Interviewer: This site on the RNA-binding protein KhpA sets nonpolar helical side chains beside charged residues and exposed backbone. A binder must cover the greasy surface without stranding the polar groups.

Target: MTDQDRPDNMQQLVTEIAKALVDDPAAVVVEAQEDDESTVLRLRVAPSDVGKVIGKQGRTARSMRTILSAVSMKHHHRYTLDIIEEDRPGAE

Starting minibinder: PTKADIREAIVDRLRFDVIGFLAHGMPEAELRRRFDQGRRELRAAGLPRFAESARKLAELIIAIRNQ

How do they meet?

Designer: The structures and binding effects here are all computed, not measured. The binder's first and third helices lie across target Leu13, Ile17, Ala20, Leu21 and Ile67. Each mutant is compared with the baseline, the best design so far.

Interviewer: Following Asp36Ala, Phe50Ser and Leu57Val, how does the binder compare with the start?

Designer: It is predicted to bind better and becomes the baseline. On helix 3, Ser50 keeps phenylalanine's contact with target Ala20 and adds a hydrogen bond to its backbone. Val57, like leucine, rests against target Glu16 and Ile17. Position 36, on helix 2, makes no lasting contact. Smaller side chains may fit this face better, but no mutation can be credited alone.

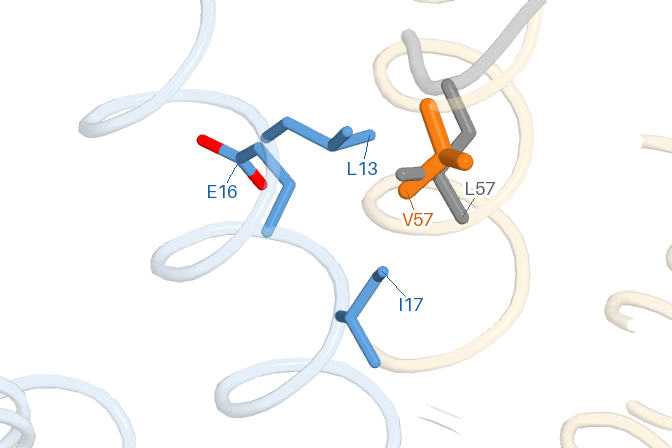
Leu57Val beside target Leu13, Glu16 and Ile17, with the old side chain gray, the new orange and target residues blue. The close-ups each come from a single predicted structure, whose polar contacts are dashed; only those that persist from model to model count as bonds in the text.

Interviewer: Is Asp5Glu with Lys56Arg likely to gain or lose affinity?

Designer: Likely neither, so the baseline stays. Binder Arg56 adds a salt bridge to target Glu16, while position 5 loses its bridge to target Lys56. The two may cancel.

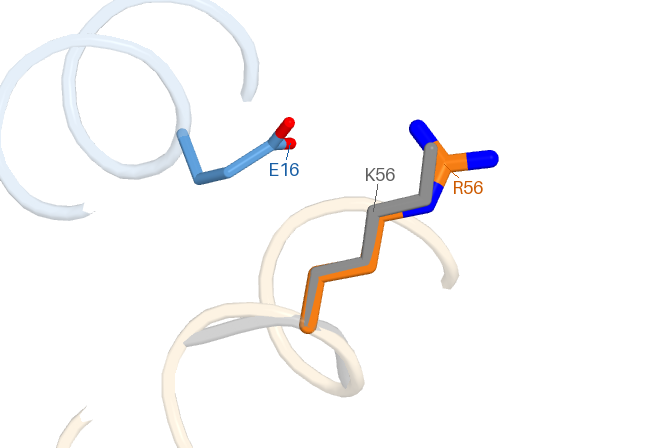
Lys56Arg beside target Glu16.

Interviewer: Consider Val57Phe and Ile61Arg. Do they raise, lower or preserve binding?

Designer: They lower predicted binding sharply, leaving no reliable model of the complex. In the baseline, Val57 meets target Glu16 and Ile17, and Ile61 meets target Leu13. A bulky ring and a charge may be hard to accommodate there.

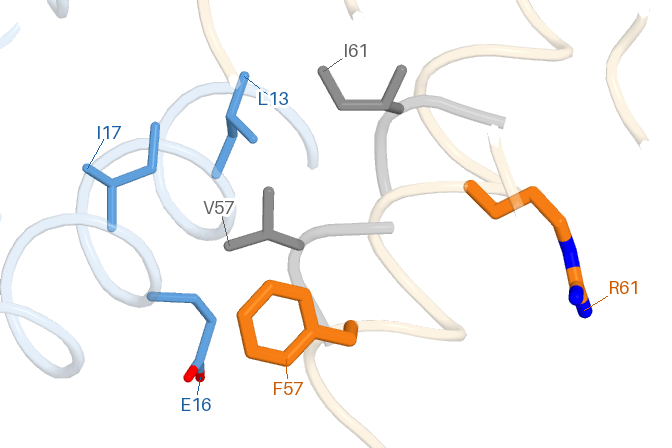
Val57Phe and Ile61Arg laid onto the earlier pose, with target Leu13, Glu16 and Ile17.

Interviewer: How does the mutant with Glu8Trp and Ile64Phe compare?

Designer: It is predicted to bind worse. On helix 1, Trp8 leans on target Gly55 and Lys56, but loses glutamate's hydrogen bond to the latter's backbone and its contact with target Arg59. Position 64 loses target Asn9 and its own backbone hydrogen bond to target His75. The rings apparently fail to repay those losses.

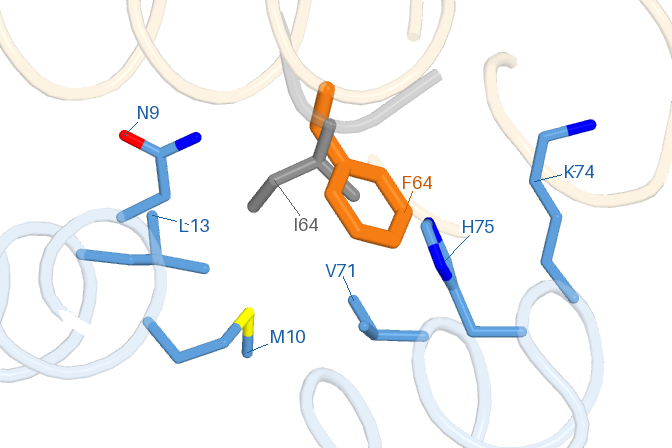
Ile64Phe among target Asn9, Met10, Leu13, Val71, Lys74 and His75.

Interviewer: Would Glu8Val with Ala63Gln gain or lose affinity?

Designer: It likely loses affinity. Val8 only grazes target Arg59 and Thr60 and cannot replace glutamate's hydrogen bond. Position 63 brushes target Asn9 either way. As in the previous mutant, binder Asp5 loses its salt bridge, suggesting that polar contacts around this target loop matter.

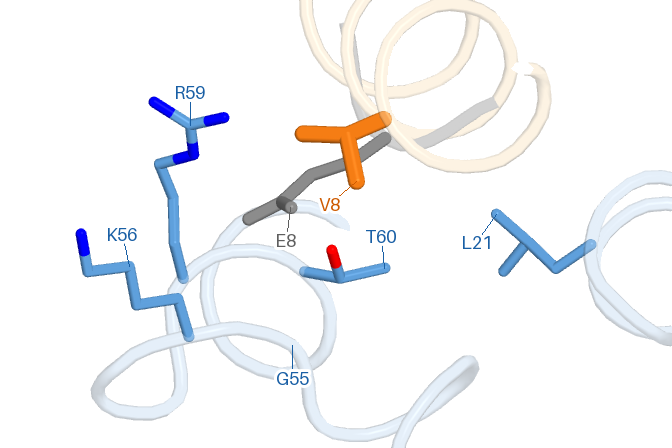
Glu8Val near target Lys56, Arg59 and Thr60.

Interviewer: What do Ser50Glu, Ser53Tyr and Leu60Ile do to binding?

Designer: They are predicted to preserve it and are not kept. Positions 50 and 53 lose hydrogen bonds to target Ala20 and Glu16, respectively, and Ile60 also lets go of that glutamate. Tyr53 reaches target Pro25, perhaps compensating.

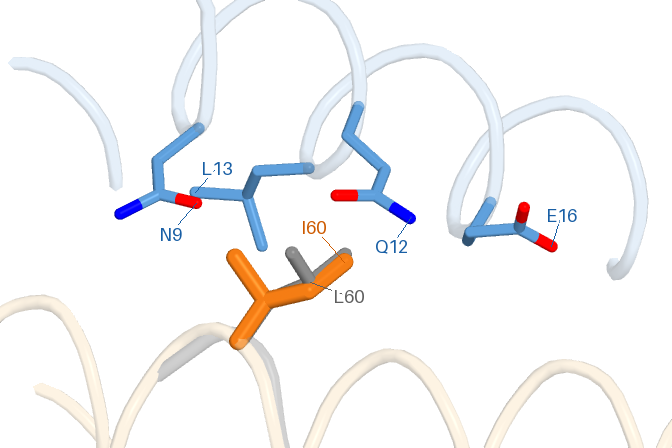
Leu60Ile beside target Asn9, Gln12, Leu13 and Glu16.

Interviewer: After Leu22Val, Arg49His and Ser50Asn, how does the binder compare?

Designer: Modelled binding is worse. His49 and Asn50 both gain hydrogen bonds to the backbone of target Val22, but the shorter binder Val22 loses target Ala70, retaining only target Val71. Packing lost here and elsewhere may outweigh the new bonds.

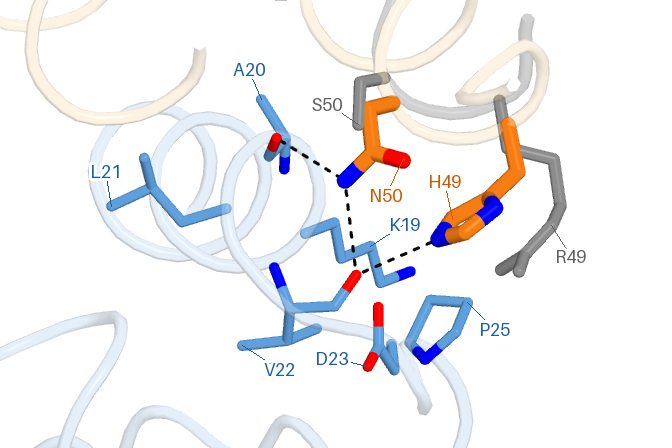
Ser50Asn and Arg49His near target Ala20, Val22, Asp23 and Pro25.

Interviewer: Is affinity likely to rise or fall with Arg7Asn, Arg49Thr and Ala63Leu?

Designer: It probably holds, and the baseline stands. Asn7 gives up arginine's salt bridge to target Asp23 but still bonds to target backbone, at Leu21 and Lys52, which may suffice. Positions 49 and 63 make little contact before or after.

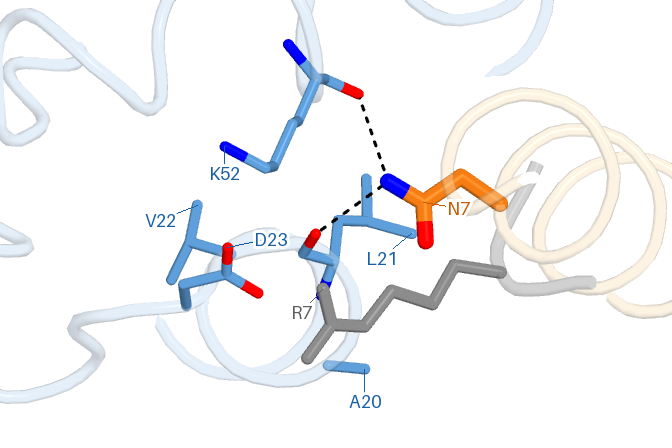
Arg7Asn beside target Ala20, Leu21, Val22, Asp23 and Lys52.

Interviewer: Take Glu8Gln and Val57His. Is binding raised, lowered or preserved?

Designer: Greatly lowered in the prediction, with no trustworthy arrangement to inspect. Histidine, like phenylalanine, may crowd the place where valine meets target Glu16 and Ile17. Binder Glu8 also loses its charge near target Arg59, so the cause stays uncertain.

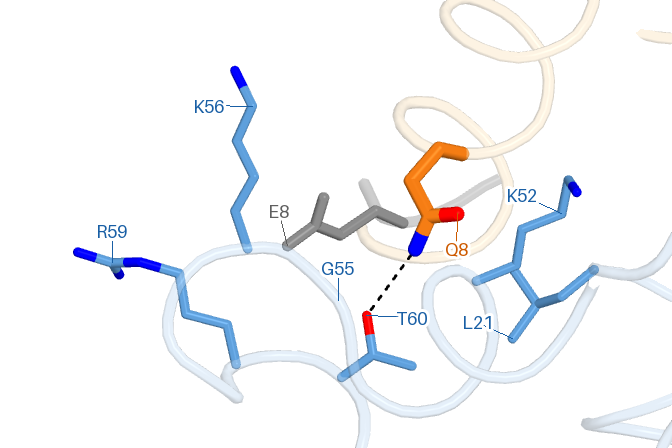
Glu8Gln near target Gly55, Lys56, Arg59 and Thr60.

Interviewer: How does Leu22Pro with Arg65Glu compare with the baseline?

Designer: It is predicted to bind far worse and cannot be placed with confidence. Binder Leu22 covers target Ala70 and Val71, and proline could distort its helix. Position 65 also reverses its charge, though it only skims target Lys74 in the baseline.

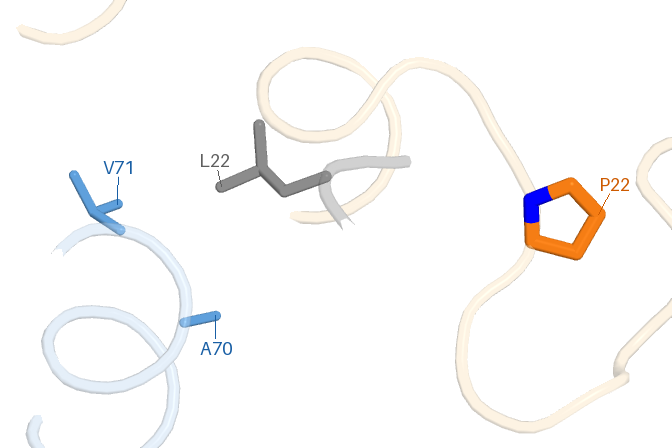
Leu22Pro laid onto the earlier pose, with target Ala70 and Val71.

Interviewer: Should Arg49Leu, Ser50Leu and Lys56Tyr gain or lose affinity?

Designer: A large loss is expected. Leu50 still touches target Ala20 but cannot bond to its backbone, Tyr56 stays against target Glu16, and Leu49 has no stable partner. Binder Val11, Asp12 and Ser53 also lose contacts. An earlier mutant tolerates losing the Ser50 bond, so that alone hardly explains the drop.

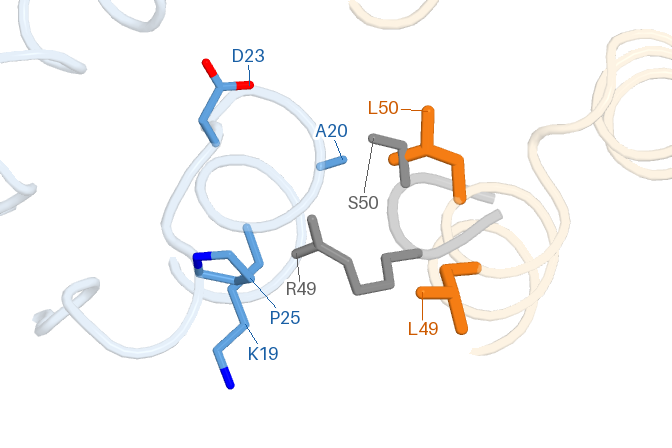
Ser50Leu and Arg49Leu near target Lys19, Ala20, Asp23 and Pro25.

Interviewer: Consider Asp5Glu with Arg49Lys. What happens to binding?

Designer: Predicted binding is preserved, and neither mutation is kept. Both conserve charge. Glu5 here retains the salt bridge to target Lys56, and Lys49 sheds only faint contacts with target Asp23 and Pro25.

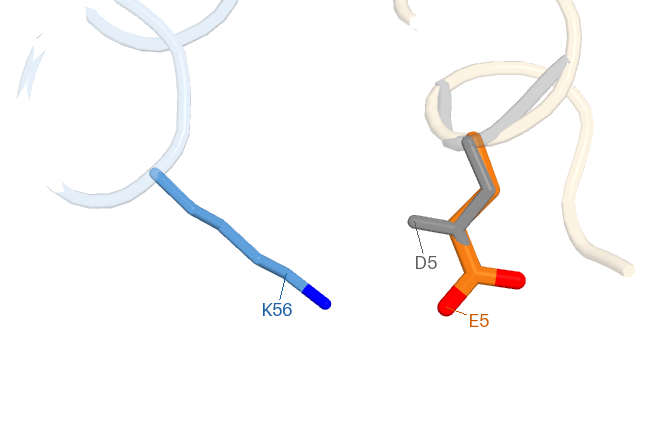
Asp5Glu beside target Lys56.

Interviewer: Following Phe16Asp and Ile61Ser, how does the binder fare?

Designer: It is predicted to bind better and becomes the baseline. On helix 1, a phenylalanine with no regular target partner becomes an aspartate that grazes target Ser63. Ser61 loosens isoleucine's contact with target Leu13. An acid may suit the neighbourhood of target Arg59, but the contacts do not clearly explain the gain.

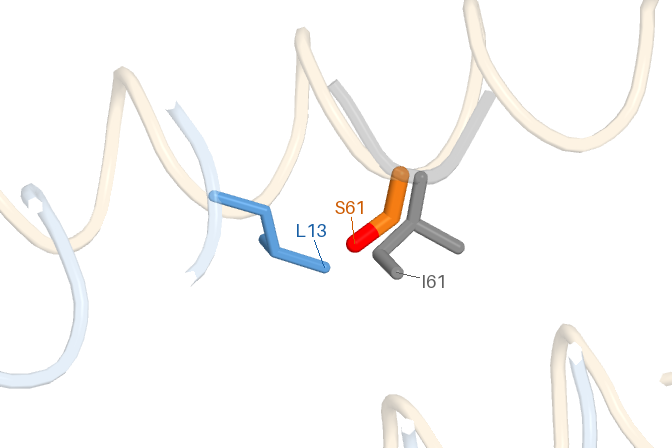
Ile61Ser beside target Leu13.

Interviewer: Is Arg15Leu with Ile64Leu likely to gain or lose affinity?

Designer: Likely to gain, and both carry forward. Leu15 loses arginine's hydrogen bond to target Ser63 but stays against target Ile17 and Ile67, which may prefer an uncharged neighbour. Leu64 keeps isoleucine's contacts, including target Met10, Leu13 and Val71. Binder Asp5 and Glu8 also regain bonds to target Lys56. The two mutations' contributions cannot be separated.

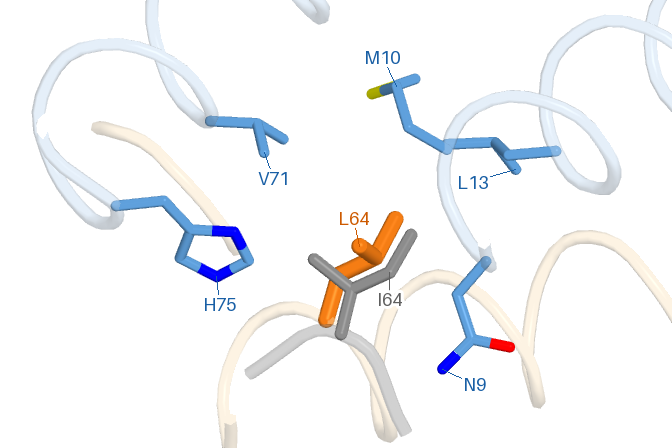
Ile64Leu among target Asn9, Met10, Leu13, Val71 and His75.

Interviewer: Do Val18Thr and Ser50Glu raise, lower or preserve binding?

Designer: They preserve it in the model, leaving the baseline unchanged. Thr18, shaped like valine, still meets target Ile67. Glu50 loses the hydrogen bond to target Ala20, while binder Arg49 gains one to the backbone of target Lys19, possibly an even trade.

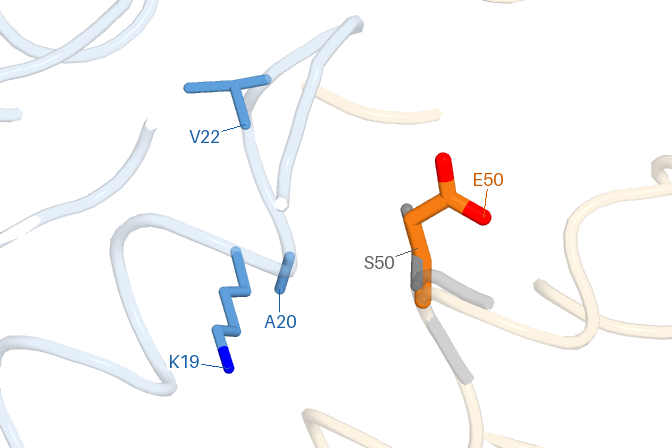
Ser50Glu beside target Lys19, Ala20 and Val22.

Interviewer: With Asp5Lys, Asp12Lys and Ala23Gln, how does binding compare?

Designer: It is predicted to be comparable, so the baseline remains. Binder positions 5 and 16 lose salt bridges to target Lys56 and Arg59. Position 12 shifts its hydrogen bond from target Thr60 to Ser63, and Gln23 settles against target Ala70, which may offset the losses.

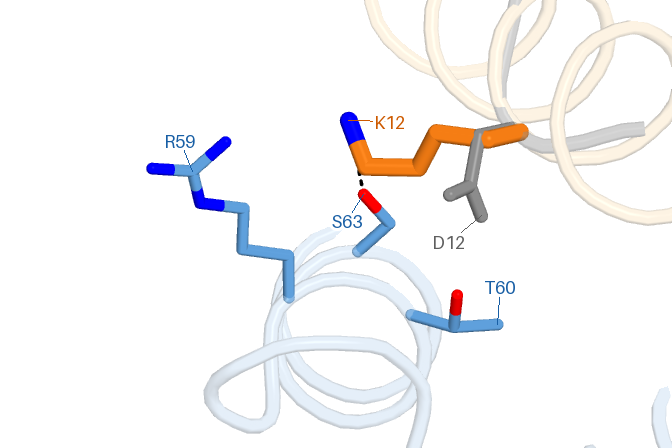
Asp12Lys beside target Arg59, Thr60 and Ser63.

Interviewer: Which design ranks highest overall?

Designer: The one carrying Arg15Leu, Phe16Asp, Asp36Ala, Phe50Ser, Leu57Val, Ile61Ser and Ile64Leu. It is predicted to bind far better than the start, with a confidently modelled interface.

Its sequence: PTKADIREAIVDRLLDDVIGFLAHGMPEAELRRRFAQGRRELRAAGLPRSAESARKVAELSIALRNQ

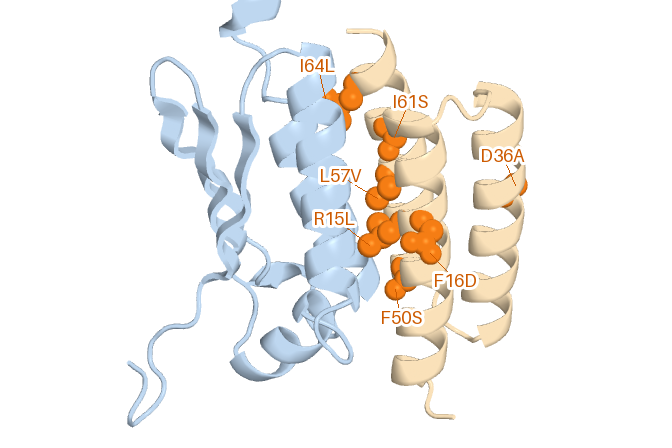
The final complex, with the target pale blue, the binder pale orange and side chains that differ from the start as orange spheres.

Interviewer: What does this target want from a binder?

Designer: The predictions favor aliphatic side chains along the nonpolar stripe. Binder Val11, Leu15, Val18 and Ile19 cover target Ile17, Leu21 and Ile67, while binder Val57, Leu60 and Leu64 surround target Leu13.

Around these, they favor polar partners: binder Ser50 and Arg7 for the target backbone from Ala20 to Val22, and acids, particularly binder Glu8, near target Lys56 and Arg59. Positions 5, 7, 12 and 50 tolerate some polar alternatives.

Because the mutations come in groups, the warnings are tentative, but the predictions argue against rings at binder positions 57 and 64, nonpolar residues at 8 and 50, and valine or proline at 22.